Designing a minibinder against nitrogen regulatory protein PII

A tyrosine sits between two glycines at the end of a strand in our target, nitrogen regulatory protein PII from Mariprofundus. Beside that strand lie a nonpolar patch and, farther along, a helix. All structures and binding changes here are computational predictions, not observations.

Target sequence: MKYKKVMAIIISEKLEEVEKALNAMHVSGLSVTQVRGYGEYHNFYRHDMTCRHARIEIFCQTSEANAIARCIMDAAHTGMSGDGIVGILPVEQFYHIRTRSEPCVDSAD

Starting binder: DYTVYKIEADDNVAFYVSQIDLLIWIDGDGNLFLAADDEVFDQYYFELEKEDDYYYAYVYDKDGNLVFYLRYDEDEGEYELFR

A model of the two together, with the target as the first chain:
């Protein structure tokens, strides 16, 4: 069974909405980190080139990854520049710390 | 050395530099951004530049030395990391 990591950068103001939406999907294992964004922000409360963001990281099964990414995208959307991005990254090996489960050996390609 | 992962979805592209947890992305309107932890902003500063079909992200240490830069060629879909 293959795993993915969903990684997102969202504006901090949308974090509560995203967390609520993910909780409604029964997503667990969510990690949130405060980060600083830099770039071409427009019509933001701050005038400068920076904006506060949150980085969300979720390990999930491959079958769940698209639905989780869609959920984050829809919940964090403002339609303005600097909304952020959601990506799905491969996970080469995945272990549960509590059970120390062995890695799942995938067939090549 | 720096490892860069390219992430594409529709009109969006992003680059993840795993050694410093730096994410660089370009939205569907061609706006260029990056994000990182406060610790990274304490150690580095950044310059973003767009020229024709090229996008650049420059990373400098606090002494002003170039650590690396990323160049993305949107027309060819190609990217390179330079030191």
């Amino acid at each position: 069974m293959k795993y993915k990591k969903v990684m997102a950068i969202i504006i901090s103001e949308k974090l509560e909405e995203v967390e609520k939406a993910l909780n409604a999907m029964h997503v667990s294992g969510l990690s949130v980190t405060q980060v600083r964004g830099y770039g071409e922000y427009h019509n933001f409360y701050r005038h400068d080139m920076t904006c506060r963001h949150a980085r969300i990281e979720i390990f999930c099964q491959t079958s769940e990854a698209n639905a989780i990414a869609r959920c984050i995208m829809d919940a964090a959307h403002t339609g303005m520049s600097g909304d952020g991005i959601v990506g799905i990254l491969p996970v080469e090996q995945f272990y549960h710390i509590r059970t120390r489960s062995e890695p799942c050996v995938d067939s090549a390609d | 050395d720096y490892t860069v992962y390219k992430i594409e979805a529709d009109d969006n592209v992003a680059f993840y530099v795993s050694q410093i947890d730096l994410l660089i992305w370009i939205d569907g309107d061609g706006n260029l951004f990056l994000a990182a932890d406060d610790e990274v902003f304490d150690q580095y500063y950044f310059e973003l530049e767009k020229e024709d079909d090229y996008y650049y992200a420059y990373v400098y240490d606090k002494d002003g030395n170039l650590v690396f830069y990323l160049r993305y060629d949107e027309d060819e879909g190609e990217y390179e990391l330079f030191r």

That tyrosine is target Y38. The fourth strand of the 83-residue binder pairs with the target backbone at R36, Y38 and E40, while other binder side chains cover target M7, I9 and I85. Substitutions always refer to the binder, and each variant is compared with the parent sequence, the best design up to that point.

1. We begin with A9Y/V13I. Binder A9 has no steady contact, and V13 only grazes target I85. The predicted effect on affinity is beneficial, so this becomes the parent sequence. Y9 lies against target N66, A69, R70, M73, V86 and I88 and hydrogen-bonds to the N66 backbone. Since I13 still only grazes the target, the ring's reach to the helix is the likelier cause.

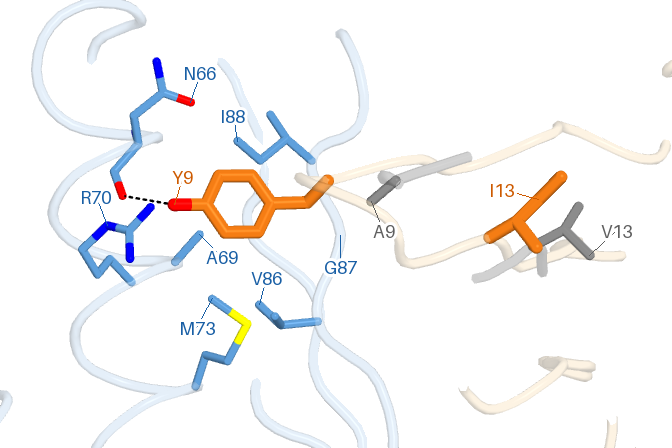
A9Y/V13I near target N66, A69, R70 and M73, with old side chains gray, new ones orange and target residues blue. Each close-up shows one of several predicted models, with close polar atoms joined by dashes; some don't hold up in repeat predictions, and the text doesn't count them.

2. Y9A/F33N replaces that tyrosine and a fourth-strand phenylalanine resting on target G39, Y41 and G82. The computed binding outcome is a large loss. No reliable pose emerges. Removing two aromatic rings probably costs too much buried surface.

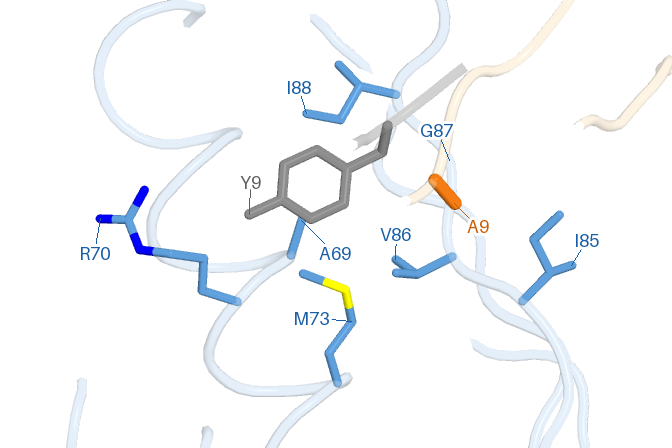
Y9A beside target A69, R70, M73 and I88.

3. F33Y/L34F alters the same phenylalanine and its neighbor, which both pairs with and leans on target Y38. The modelled grip is far looser, and the binder cannot be placed with confidence. An added hydroxyl or a bulkier neighbor may disturb the strand pairing.

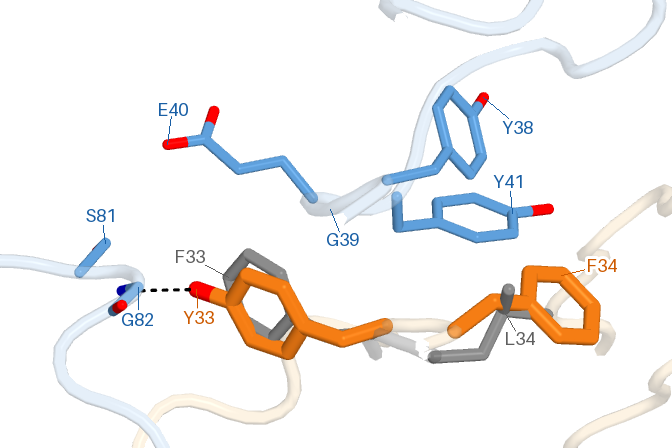
F33Y/L34F with target Y38, G39, E40 and Y41.

4. In N31P/L48F, the original residues touch target H42 and Y38, respectively. The expected effect on affinity is strongly detrimental, with no dependable pose. Proline lacks a backbone NH and could distort the fourth strand, or phenylalanine could crowd target Y38.

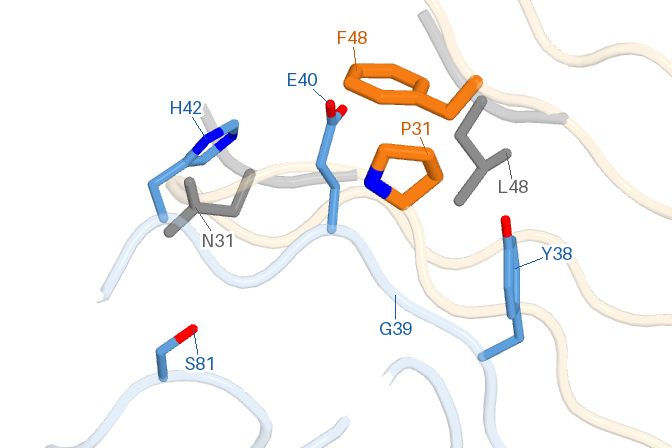
N31P/L48F laid onto the parent's pose, near target Y38, E40 and H42.

5. Y9K/F46Y changes the tyrosine on the target helix and a phenylalanine that contacts target Y38 through packing and a backbone hydrogen bond. The predicted outcome is a large loss, and the pose is uncertain. Lysine would bring positive charge near target R70 without a flat ring to pack, though F46Y may contribute.

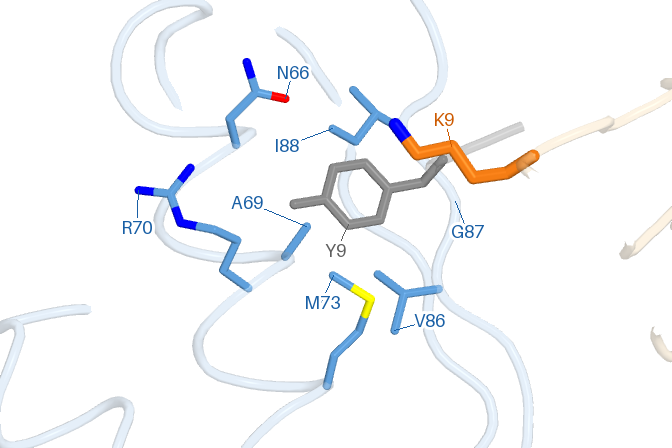
Y9K beside target N66, A69, R70 and M73.

6. Next is A14I/D37V. Binder A14 skims target I85, and D37 forms a salt bridge with target R55. The modelled grip is about as tight as before, and the parent sequence stays. I14 packs against target I85, V37 brushes the target strand, and binder D21 takes over the salt bridge. Lost contacts with target M7 and G84 may offset these additions.

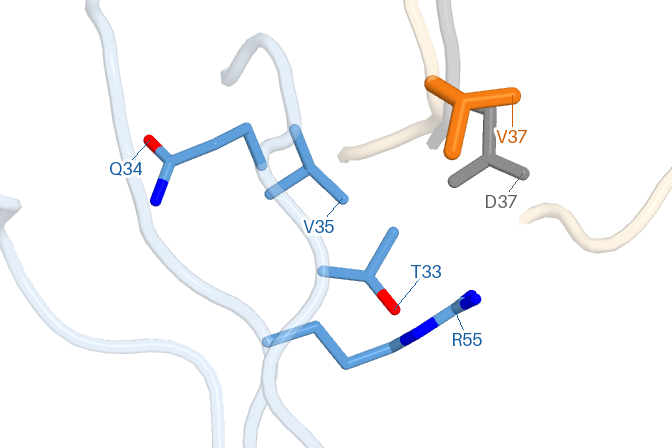
D37V with target T33, Q34, V35 and R55.

7. D27Q/A35T changes an aspartate just reaching target S81 and G82 and an alanine resting on target I9. The computed effect on affinity is detrimental. Q27 hydrogen-bonds to the target G82 backbone, while T35 meets target V35, R36, G37 and H53 instead of I9. Binder W25 loses its hydrogen bond to target G84, so the new contacts may come at the expense of the existing fit.

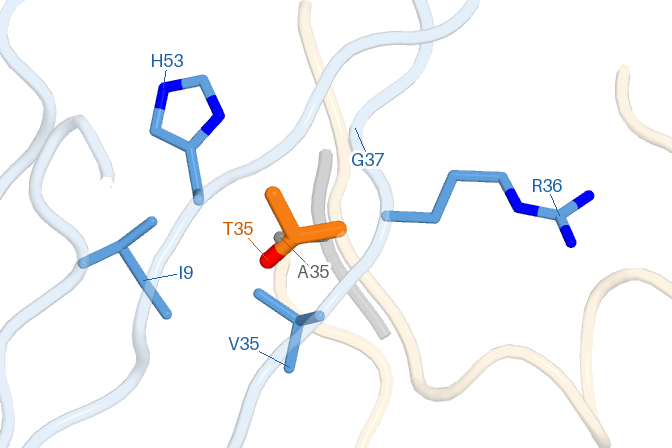
A35T among target I9, V35, R36, G37 and H53.

8. E8V/F33V/E47R replaces the ring on target G39, Y41 and G82, plus two glutamates with only marginal contacts. The predicted binding outcome is a loss. V33 keeps target G39 and Y41 but misses G82, and neither V8 nor R47 makes steady contact. Valine probably covers too little of the surface that glycines leave open.

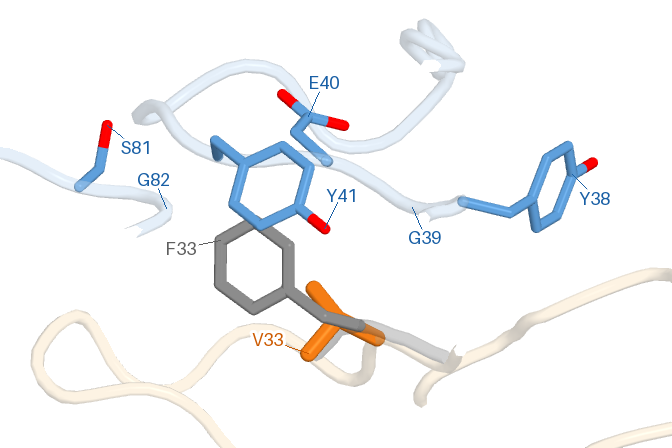
F33V with target G39, Y41 and G82.

9. F41A/F46M removes two rings from target Y38, the first of which also touches target R36. The expected grip is much looser, and no trustworthy pose is found. Target Y38 plausibly needs the aromatic cover of one or both.

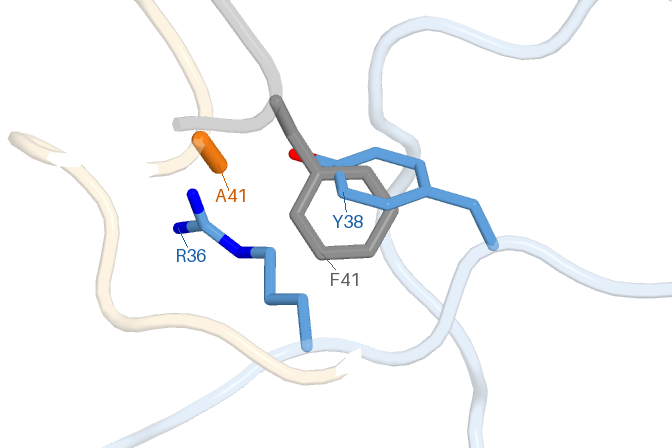
F41A next to target R36 and Y38.

10. In L23F/D37V/Q43D, binder L23 lies on target M7, I9 and I85, D37 pairs with target R55, and Q43 has no steady partner. The predicted effect on affinity is beneficial, and all three are carried forward. F23 spans target M7, I9 and R55, binder D21 picks up the salt bridge, and D43 remains out of contact. Since D37V appeared in the neutral variant 6, the larger ring is the leading explanation, though it is not tested alone.

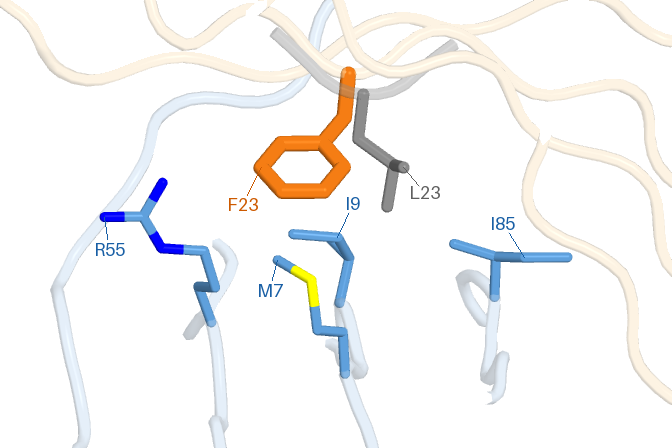
L23F with target M7, I9, R55 and I85.

11. N12Y/A14F enlarges two residues that now both touch target I85. The computed binding outcome is a loss. Y12 moves to target M73, F14 spreads over target I85, V86 and G87, and the salt bridge from binder D21 disappears. Two added rings may be more than this area accommodates.

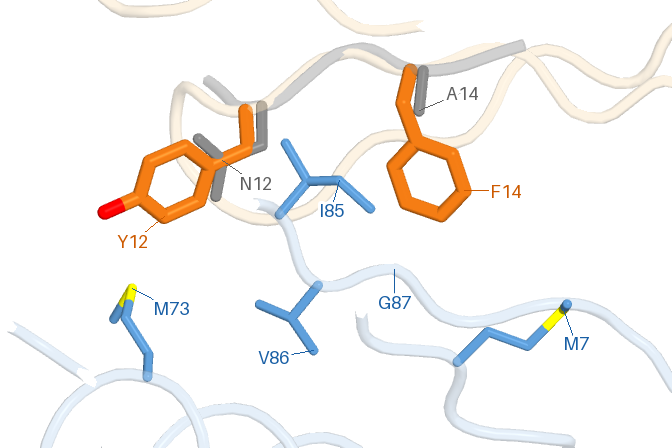
A14F/N12Y near target M73, I85, V86 and G87.

12. D21A/L32V/A36D changes the partner of target R55 and the residues whose backbones pair with target E40 and R36. The modelled grip is far looser, with no convincing pose. Losing the salt bridge and disturbing both ends of the paired strand are each plausible causes.

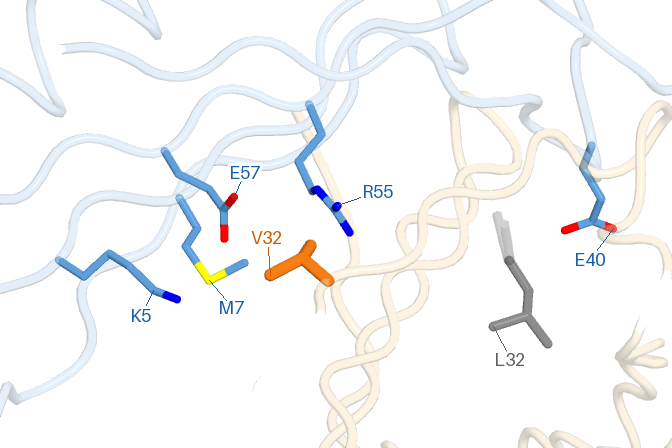
L32V laid onto the parent's pose, with target M7, E40 and R55.

13. F23L/F33W/F46Y replaces the ring on target M7, I9 and R55, the ring along target G39 to Y41 and S81 to G82, and one grazing target Y38. The expected effect on affinity is detrimental. L23 trades target R55 for I85, W33 gains target Y38 but gives up E40, Y41 and S81, and Y46 has no steady contact. Tryptophan seems a poorer match in shape, although reversing L23F may also count.

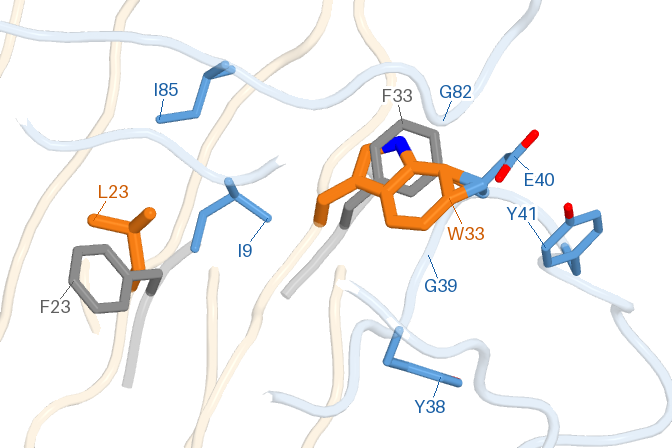
F33W/F23L with target I9, Y38, G39, Y41 and I85.

14. N12L/A36V alters residues that touch target I85 and pair with target R36, respectively. The predicted outcome is a large loss. Both contacts survive, but binder F41 leaves target Y38 and binder Y9 loses its hydrogen bond. The fit may shift, though these contacts do not explain so large a drop.

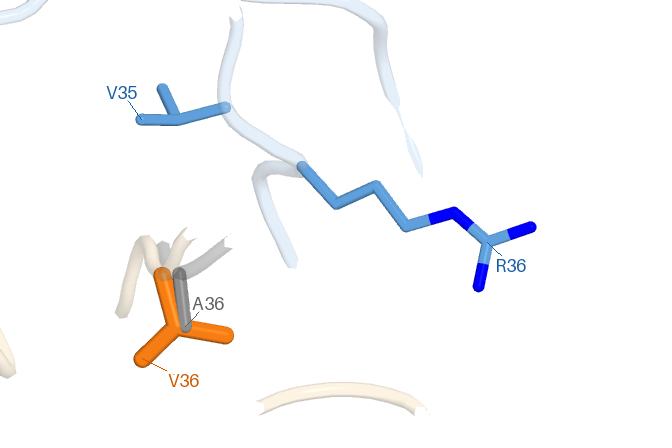
A36V beside target V35 and R36.

15. I13A/F33I changes a residue at the fringe of target I85 and the ring over target G39 and G82. The computed grip is much looser, and the pose is unresolved. As with valine, a branched side chain probably cannot stand in for the flat ring, though I13A is a possible contributor.

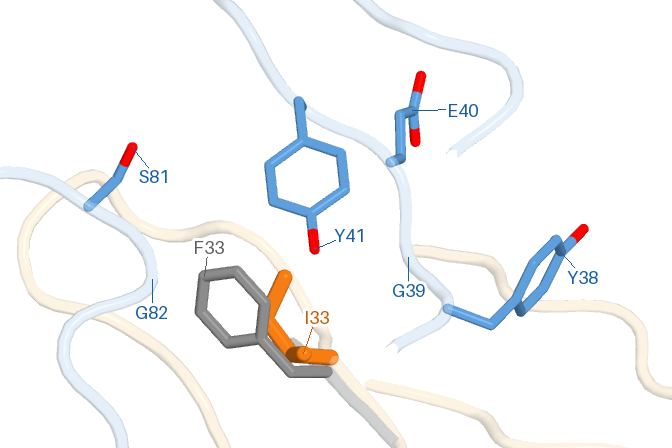
F33I with target G39, E40, Y41 and G82.

16. In E8D/L34M/A35G, binder E8 brushes target G87 and I88, L34 pairs with and leans on target Y38, and A35 touches target I9. The predicted effect on affinity is strongly detrimental. D8 has no steady contact and M34 keeps leucine's contacts, but G35 no longer reaches target I9. Glycine may leave a cavity and make the strand too flexible.

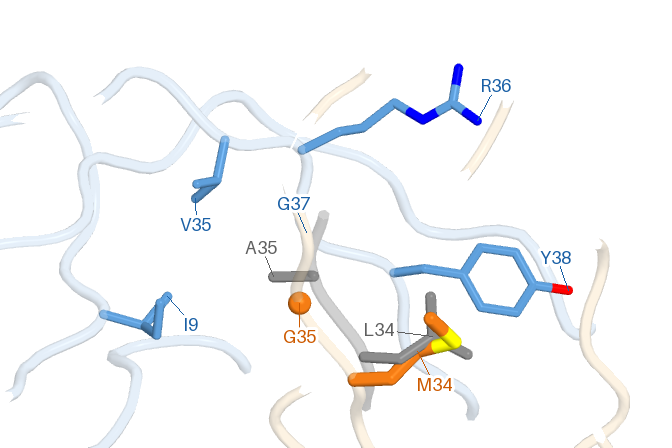
L34M/A35G with target I9, R36, G37 and Y38.

17. F23I/A35R/A36K replaces the ring on target M7, I9 and R55 and the alanines meeting target I9 and R36. The modelled binding outcome is a loss. I23 swaps target R55 for I85, and K36 keeps the backbone pairing. R35 hydrogen-bonds to target Y38 and H53 but leaves I9. Every replacement of binder A35 forfeits that contact, suggesting that a methyl group fits best.

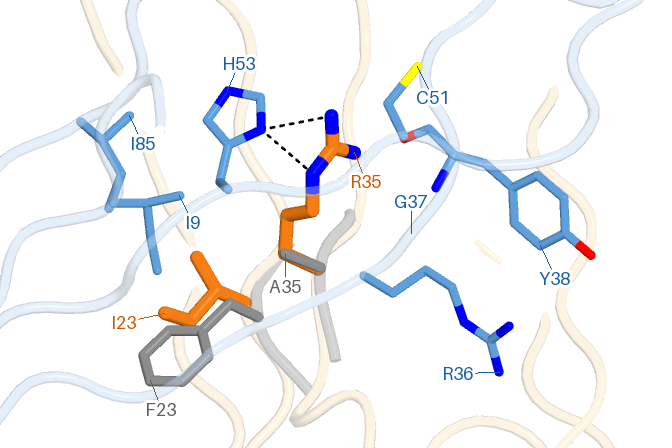
A35R/F23I near target I9, Y38, H53 and I85.

18. I7L/E47K changes a loop residue on target G87 and L89 and a glutamate with no steady contact. The predicted grip is tighter, giving a new parent sequence. L7 keeps the same partners, and K47 stays out of contact. Binder E8 and N12 gain hydrogen bonds to the backbones of target I88 and V86, while binder Y9 loses its own. Leucine may let the loop settle closer, though a charge effect from K47 cannot be excluded.

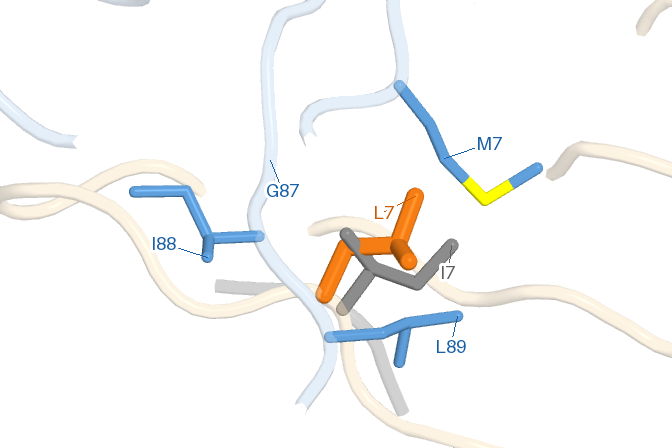
I7L with target M7, G87, I88 and L89.

19. D1S/Y9A/L32F alters a terminus with no steady contact, the tyrosine on target A69 and M73, and the leucine paired with target E40. The computed effect on affinity is strongly detrimental. F32 keeps the pairing, but neither S1 nor A9 holds the target, and the new bonds from binder E8 and N12 vanish. The tyrosine probably anchors this whole loop.

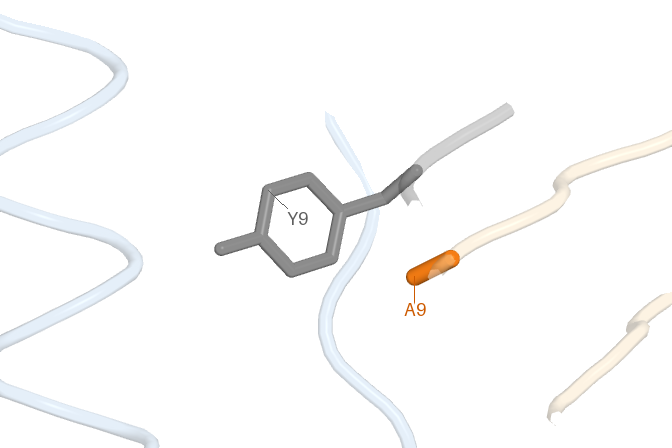
Y9A, with the earlier binder laid onto the new pose and no target residue near enough to draw.

The best design is variant 18, which accumulates I7L/A9Y/V13I/L23F/D37V/Q43D/E47K. It has a confidently modelled interface and is predicted to bind far better than the start.

Final binder: DYTVYKLEYDDNIAFYVSQIDLFIWIDGDGNLFLAAVDEVFDDYYFKLEKEDDYYYAYVYDKDGNLVFYLRYDEDEGEYELFR

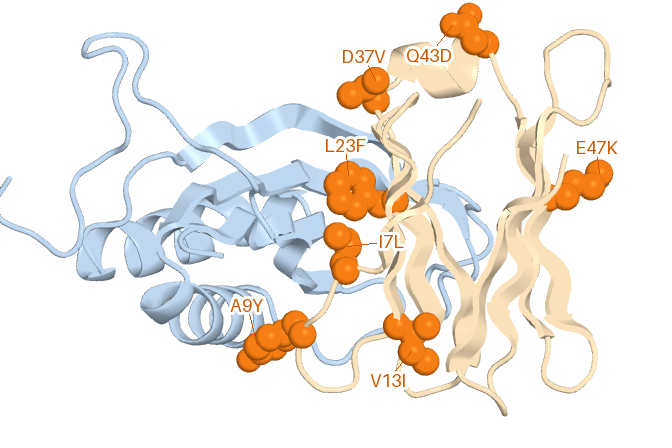
The final complex, with the target pale blue, the binder pale orange and side chains that differ from the start as orange spheres.

What does this target want? The predictions favor a strand whose positions 32, 34 and 36 pair with target E40, Y38 and R36. Along it they favor binder F33 over the target glycines and a small alanine at 35 against target I9. Binder L34, F41, F46 and L48 supply nonpolar cover for target Y38, and binder D38 supplies negative charge for target R36 and R52. Aromatic binder residues F23 and W25 suit the patch around target I9, while binder L7 and Y9 hold a loop against target L89 and the helix at A69 and M73.

Most substitutions were tested in combination, so individual roles remain inferences. Still, the predictions argue against replacing the rings at binder 9, 23 and 33, stripping the cover from target Y38, placing rings at both 12 and 14, or changing the alanines at 35 and 36, even when a larger side chain offers extra hydrogen bonds.